Scientist: The target is a DUF3168 domain-containing protein from Moraxella.

Target sequence: MNASHLIYTALSPLVSGQVYPYFIPETADDMPPYVIYQIISTMPITTLDGITHHERVRMQLDAYHSDYDELLTLYGEILDSFDKLPMSEHDGTQFSYDDGLYRASIDVLFNHTAK

Starting binder: SKFERRLSQLRRFADRLVELGRVPPTDDDAEIVERLFRYAEENGLADPEVRREFEAIRAFLREAAARN

Predicted structure:
């Protein structure tokens, strides 16, 4: 189980299951709201006993909505969900508009136990 | 189009990696997809689901290039 499953479980309720790595799949409905993400990096967490199954994940997550106020609501809900992740850190967010959609690009770090 | 939107979204993720100094910049859509896939594989980030998604986009770009 990788960090992708953790993110899907956390965010799926907010966007009716529309949480995907990198882009919306060809077969999916392209209707907002939805979330796409990439794992920028993982770093193993090393202890005195050697390498652990824990990793520090850096992720960029882009949330999309057709309505600005609804995007801001979704953004707050996403941040609340990340607060529940182990050792989470919000590193910044950029807002933009393109192709009829409002977008929040959220940079987050958190710990994940790879099993 | 859905394809153009998906490619734009992928380009934006690539631009973030370029900003972080992890991937060199390019204006070529096919090249940026290859660079993202290579980055994911080289860093152990390409699980089976991620690999499947990248392969679908690569196949589409190869088909589009063959028609031009």
């Amino acid at each position: 189980m990788n960090a992708s499953h953790l993110i899907y479980t956390a965010l799926s309720p907010l966007v009716s299951g529309q949480v995907y790595p990198y882009f919306i799949p060809e077969t999916a409905d392209d209707m907002p709201p939805y979330v796409i993400y990439q794992i920028i990096s993982t770093m193993p967490i090393t202890t005195l006993d050697g390498i652990t199954h824990h990793e520090r994940v850096r992720m960029q997550l882009d949330a999309y909505h057709s309505d600005y106020d609804e995007l801001l609501t979704l953004y707050g809900e996403i941040l609340d969900s990340f607060d529940k992740l182990p050792m989470s850190e919000h590193d910044g967010t950029q807002f933009s508009y393109d192709d009829g959609l409002y977008r929040a690009s959220i940079d987050v770090l958190f710990n994940h136990t790879a099993k | 189009s859905k394809f153009e939107r998906r490619l734009s979204q992928l380009r934006r993720f690539a631009d973030r990696l370029v900003e972080l100094g992890r991937v060199p910049p390019t204006d070529d859509d096919a090249e940026i997809v290859e660079r993202l896939f290579r980055y994911a594989e080289e860093n152990g980030l390409a699980d089976p689901e991620v690999r499947r998604e990248f392969e679908a986009i690569r196949a589409f770009l190869r088909e589009a290039a063959a028609r031009n």

All structures and binding effects here are computed predictions, not laboratory measurements.

Evaluate the binder replacements K2E and R12E together: is the predicted binding better, worse or equivalent?

Colleague: Much worse, by prediction. In the parent's first helix, K2 lies against target D30, while R12 hydrogen-bonds to target S105 and rests on R103. The mutant has no reliable pose. Glutamate might seem to suit R103, but the target's acidic D30 and D98 are nearby, so repulsion is plausible. Neither replacement can be blamed alone.

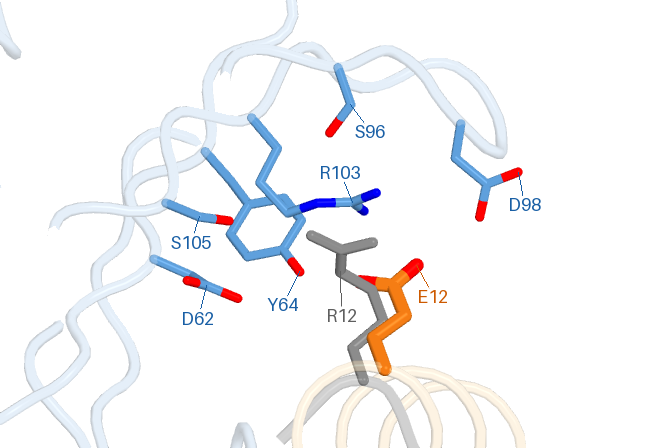
R12E laid onto the parent's pose near target D98, R103 and S105, with the old side chain gray, the new one orange and target residues blue. Dashes in these pictures mark polar contacts in a single prediction; some don't hold up in repeat predictions, and the text doesn't count them.

Scientist: Suppose L10N and L36I are introduced. What happens to the modelled binding?

Colleague: It is expected to weaken. Binder L10, in helix 1, nestles against target Y22 and F23, which asparagine only grazes. In helix 2, the binder's new I36 reaches target Y22, where leucine merely brushed Q38. That may not make up for putting a polar amide beside aromatic rings.

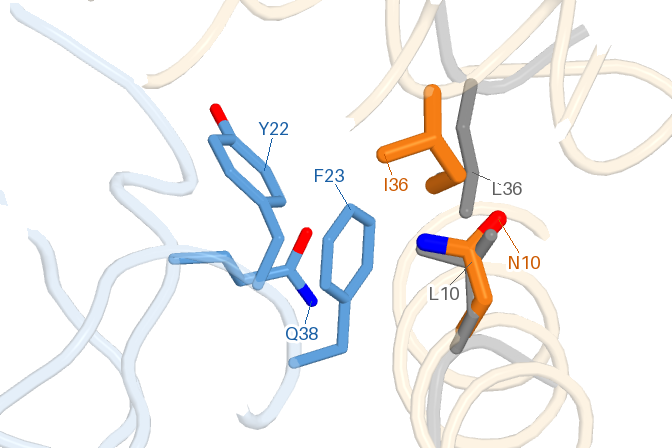
L10N and L36I with target Y22, F23 and Q38.

Scientist: What verdict do the predictions give Q9W?

Colleague: Strongly unfavourable; computed binding falls sharply. Binder Q9, in helix 1, hydrogen-bonds to target Y34 and touches I36 and Y64. Tryptophan gives up the hydrogen bond but touches all of these, plus target F23 and I24. Meanwhile binder R5 loses target D99, and binder F13 shifts off target I36 and reaches I40. Perhaps the bulky indole unsettles its neighbours.

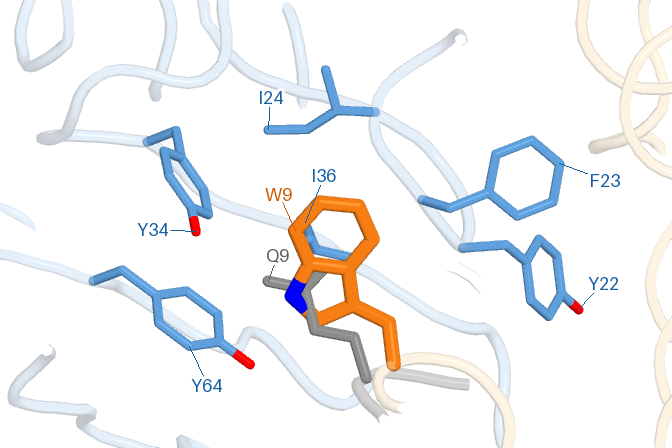
Q9W among target F23, I24, Y34, I36 and Y64.

Scientist: Compare the Q9F mutant with the parent: which is predicted to bind more tightly?

Colleague: The mutant is, so it becomes the parent. Phenylalanine reaches the same target residues as tryptophan, and binder R5 again loses target D99. This time, though, binder F13 stays on target I36, and binder R12 gains a salt bridge to target D98. I infer that this largely hydrophobic patch suits a ring of phenylalanine's size.

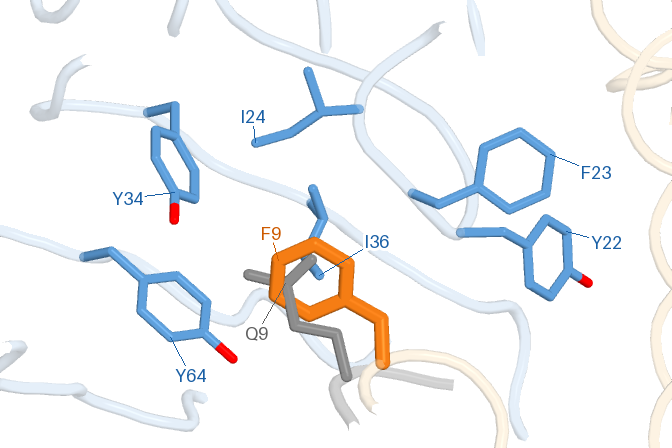
Q9F among target F23, I24, Y34, I36 and Y64.

Scientist: Which better describes a mutant with R5Y, R16G, A40I and E49H: a stronger predicted binder or a weaker one?

Colleague: A far weaker one, with no dependable pose predicted. The parent's R5 and R16 form salt bridges from helix 1 to target D30 and D107. Its A40, in helix 2, sits against target Y22, and its E49, in helix 3, hydrogen-bonds to target T27. Removing both bridges and putting flexible glycine in a helix could each hurt, but the effects can't be separated.

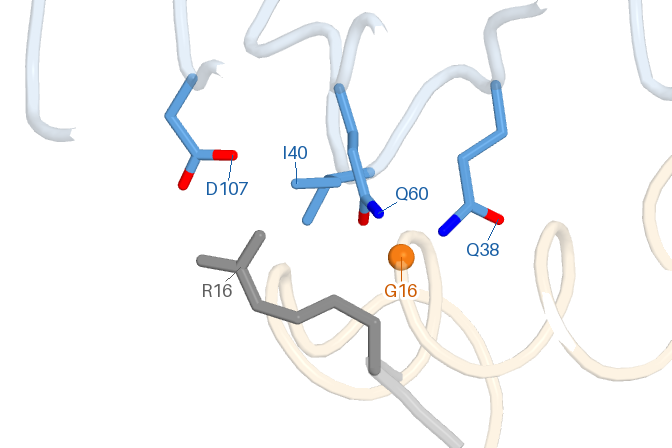
R16G laid onto the parent's pose, near target Q38, I40, Q60 and D107.

Scientist: Evaluate L45V: better, worse or equivalent?

Colleague: Worse, as modelled. From the loop between helices 2 and 3, binder L45 spans target S4, P21, Y22, Y37 and I39. Valine keeps only Y22 and I39, and binder A40 loses its backbone hydrogen bond to target Y22. The shorter side chain probably lacks the reach for this surface.

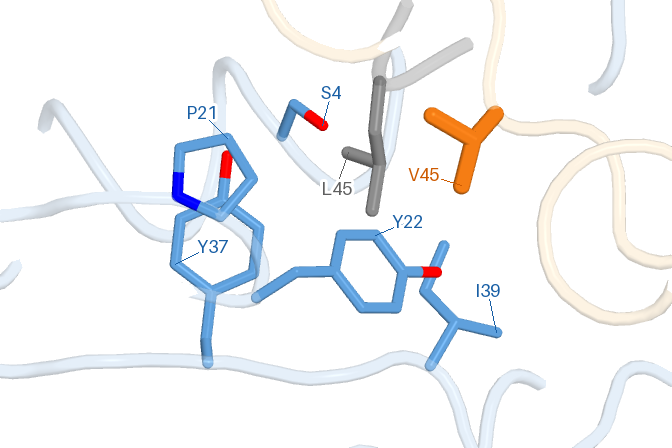
L45V with target S4, P21, Y22, Y37 and I39.

Scientist: Suppose the binder carries R6Y. What happens?

Colleague: Binding is predicted to weaken greatly. Binder R6, in helix 1, lies along target F23 and forms a salt bridge with E26 in the same target loop. With tyrosine, no trustworthy pose emerges. A ring might pack against F23, but it cannot supply the charge, so arginine's combination of length and charge seems to matter.

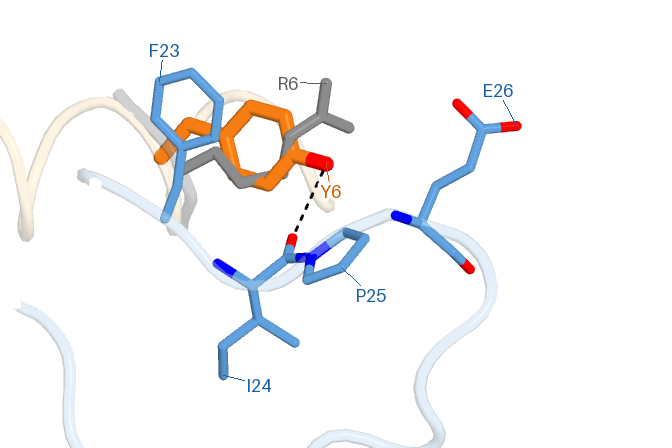
R6Y beside target F23, I24, P25 and E26.

Scientist: What is the verdict on R5M, L20K, G44F and L45Y together?

Colleague: Very unfavourable; predicted binding drops steeply. Binder M5 still touches target D30 but cannot form arginine's salt bridge. Binder K20 keeps leucine's contact with target I40 and pairs with D107, though close to the positive R58. In the binder's loop, F44 reaches target I39, where glycine only skimmed N2 and S4, but Y45 holds none of leucine's contacts. The whole binder shifts, so no single cause stands out.

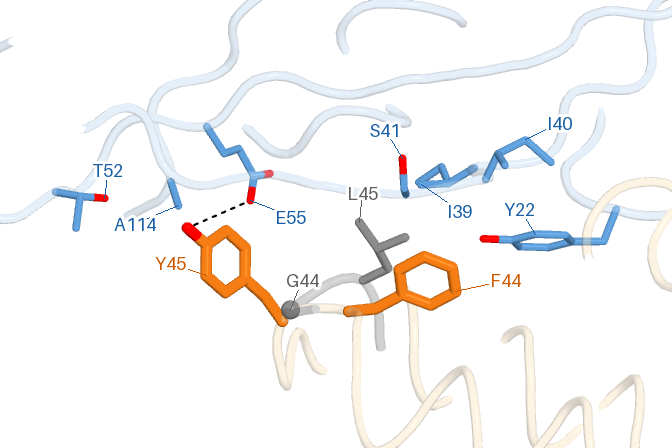
L45Y and G44F, with the parent laid onto the new pose, near target Y22, I39, I40 and S41.

Scientist: Compare the parent with a mutant carrying R6W, R16L, G44D and E53K. Which is expected to bind more tightly?

Colleague: The parent, by a wide predicted margin. The mutant, which has no convincing pose, removes the arginines that pair with target E26 and D107. It also reverses the charge of binder E53, which lies in helix 3 against target F23, P25 and E26, and replaces a flexible loop glycine. Lost salt bridges are a plausible contributor.

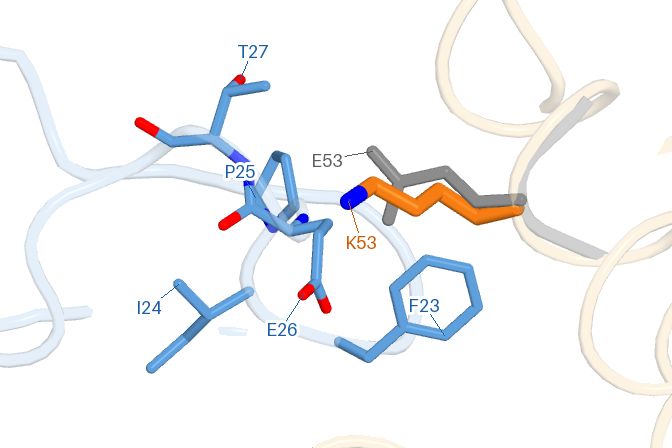
E53K laid onto the parent's pose, beside target F23, P25 and E26.

Scientist: Is the E19D mutant a stronger or a weaker binder in the predictions?

Colleague: A weaker one, computationally. Binder E19, late in helix 1, only brushes target Q94, and aspartate makes no lasting contact. Elsewhere, binder L10 loses target Y22, and binder F13 loses target I36 and Y37. Aspartate favours helices less than glutamate does, which might loosen that packing.

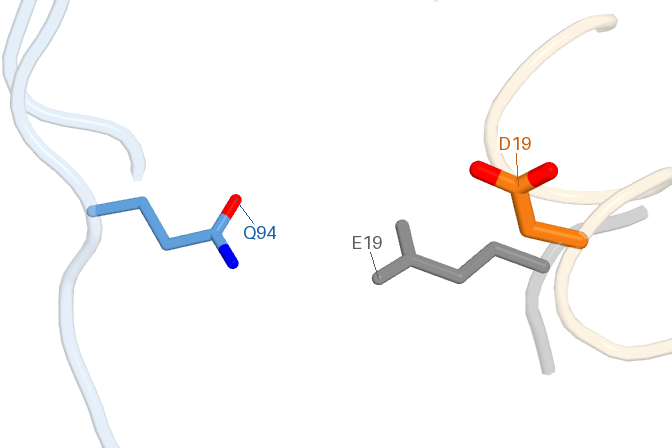
E19D with target Q94.

Scientist: Evaluate R22L with F60R: better, worse or equivalent?

Colleague: Better, by prediction, and both pass into the new parent. Binder R22, in the loop after helix 1, touches target I40 and hydrogen-bonds to S41, but sits near the like-charged R58. Leucine drops the bond and that repulsion, only skimming I40. Binder position 60, in helix 3, has no stable target contact either way. Relieved repulsion could explain the gain, although F60R may contribute.

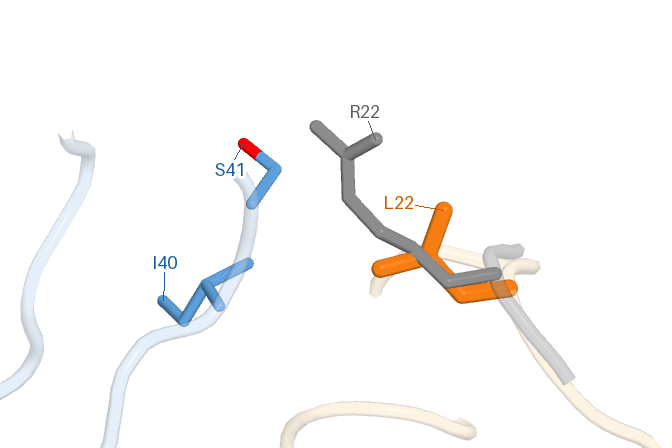
R22L beside target I40 and S41.

Scientist: Suppose V18A is introduced. What follows?

Colleague: Modelled binding weakens a great deal. Neither valine nor alanine at this helix 1 position makes lasting contact with the target, so the interface doesn't explain it. Valine may support the binder's own fold.

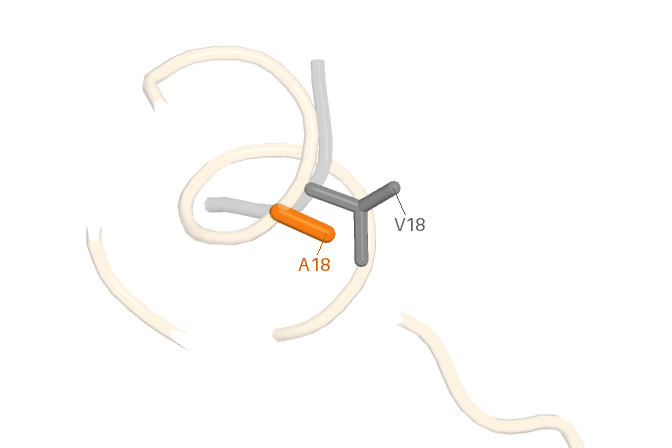
V18A, with no target residue close enough to be drawn.

Scientist: What verdict would you give F13I with L17I?

Colleague: Highly unfavourable; predicted binding plunges. Binder F13, midway along helix 1, covers target Y22, I36, Y37, Q38, Q60 and D62, and binder L17 rests on target I40. The mutant has no credible pose. Isoleucine branches close to the backbone, so it may strain the helix, and it cannot mimic a broad, flat ring.

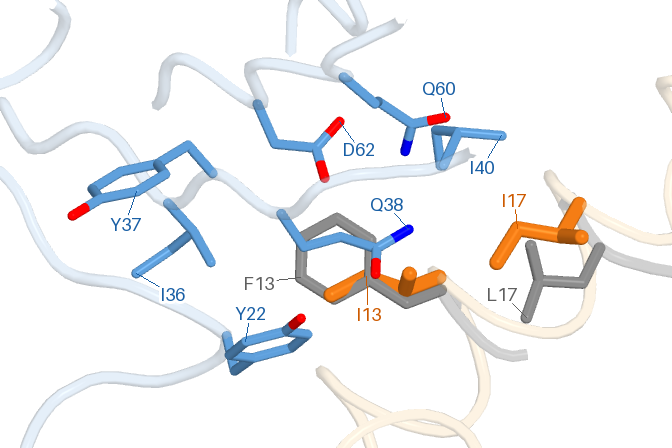
F13I and L17I with target Y22, I36, Q38, I40 and Q60.

Scientist: Compare the parent with a mutant carrying S8A, F37Q, L45W and A46V. Which has the tighter predicted binding?

Colleague: The mutant is predicted to bind more tightly, and it becomes the parent. Binder L45 touched target Y22, Y37 and I39, whereas tryptophan lies along the target strand at I39, I40, S41 and T42. Binder V46 just grazes target Y22, which alanine didn't hold, and binder positions 8 and 37 stay clear of the target. Binder Y39 also gains a hydrogen bond to the backbone of target I40. The indole's broad face is a tempting explanation, but it isn't tested alone.

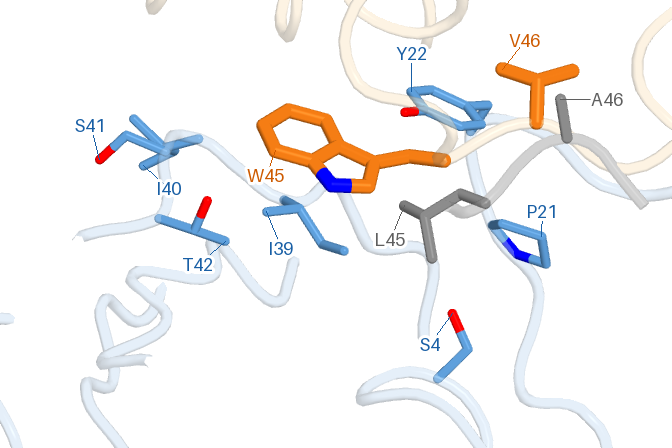
L45W and A46V with target Y22, I39, I40, S41 and T42.

Scientist: Which describes the F13V mutant: stronger or weaker in predicted binding?

Colleague: Much weaker, as computed. Of the broad patch under binder F13, valine keeps only target Q38. Its binder neighbours slip too: L10 loses target Y22, R16 its packing against target Q60, and L17 target Q38. This lone replacement suggests that the ring anchors helix 1.

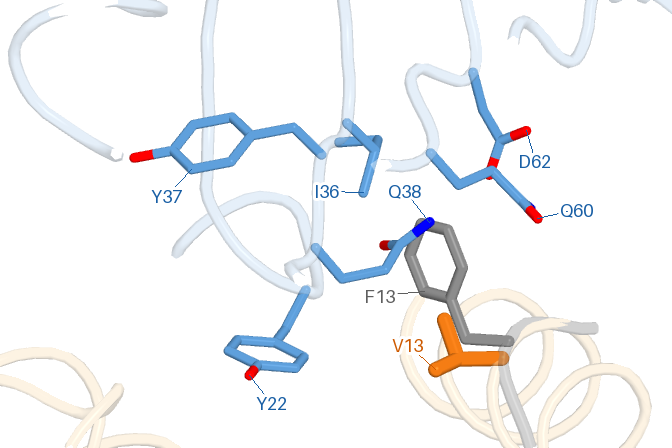
F13V with target Y22, I36, Y37, Q38, Q60 and D62.

Scientist: Evaluate K2G with L22I: better, worse or equivalent?

Colleague: Far worse, the predictions say. Binder K2 hydrogen-bonds to the target backbone at P25, E26 and A28, and glycine loses all of that. Binder R6 also lets go of the backbone of target I24. At binder position 22, isoleucine skims target I40 much as leucine does. Losing the lysine therefore looks the likelier cause, though it isn't isolated.

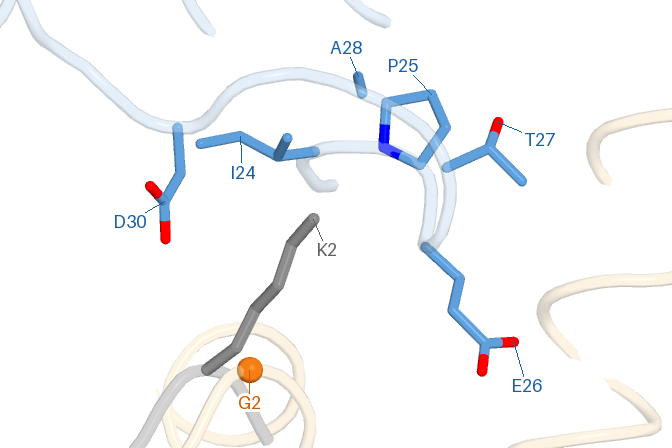
K2G beside target P25, E26, A28 and D30.

Scientist: Which design comes out best overall?

Colleague: The one carrying S8A, Q9F, R22L, F37Q, L45W, A46V and F60R. It has a confidently modelled interface and is predicted to bind far better than the starting design.

Final binder: SKFERRLAFLRRFADRLVELGLVPPTDDDAEIVERLQRYAEENGWVDPEVRREFEAIRARLREAAARN

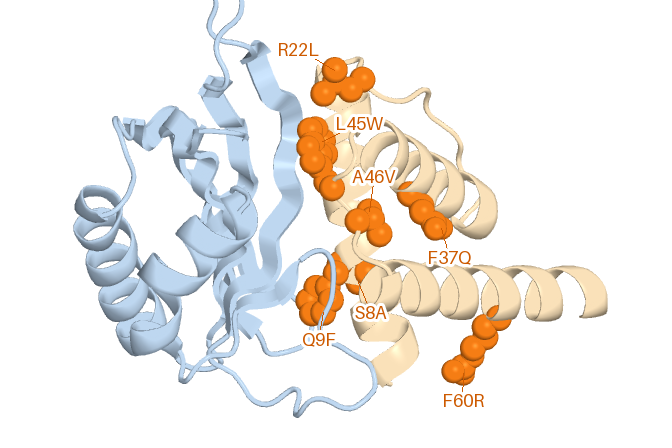
The final complex, with the target pale blue, the binder pale orange and side chains that differ from the start as orange spheres.

Scientist: What does this target want from a binder?

Colleague: The predictions favour a hydrophobic centre on helix 1. Binder F13 covers the target's strands around I36, Q38 and Q60, and binder F9 fits among target F23, I24, Y34, I36 and Y64. Binder L10, helped by F54 and I57, packs against the target's Y22 and F23 rings.

Around that centre they favour long, positive side chains: binder K2 for the target's loop backbone, and arginines at 5, 6, 12 and 16 for target D30 and D99, E26, D98 and D107 respectively. Of these, only R6 is tested alone. Tryptophan at binder 45, along target I39 to T42, and an uncharged residue at binder 22 also look suitable, though both arrive with other replacements.

The predictions argue against tryptophan at binder 9, tyrosine at 6, valine at 13 or 45 and, less certainly, a polar residue at 10. They also favour keeping binder V18 and E19, where shortening the side chain costs predicted binding despite little or no contact with the target.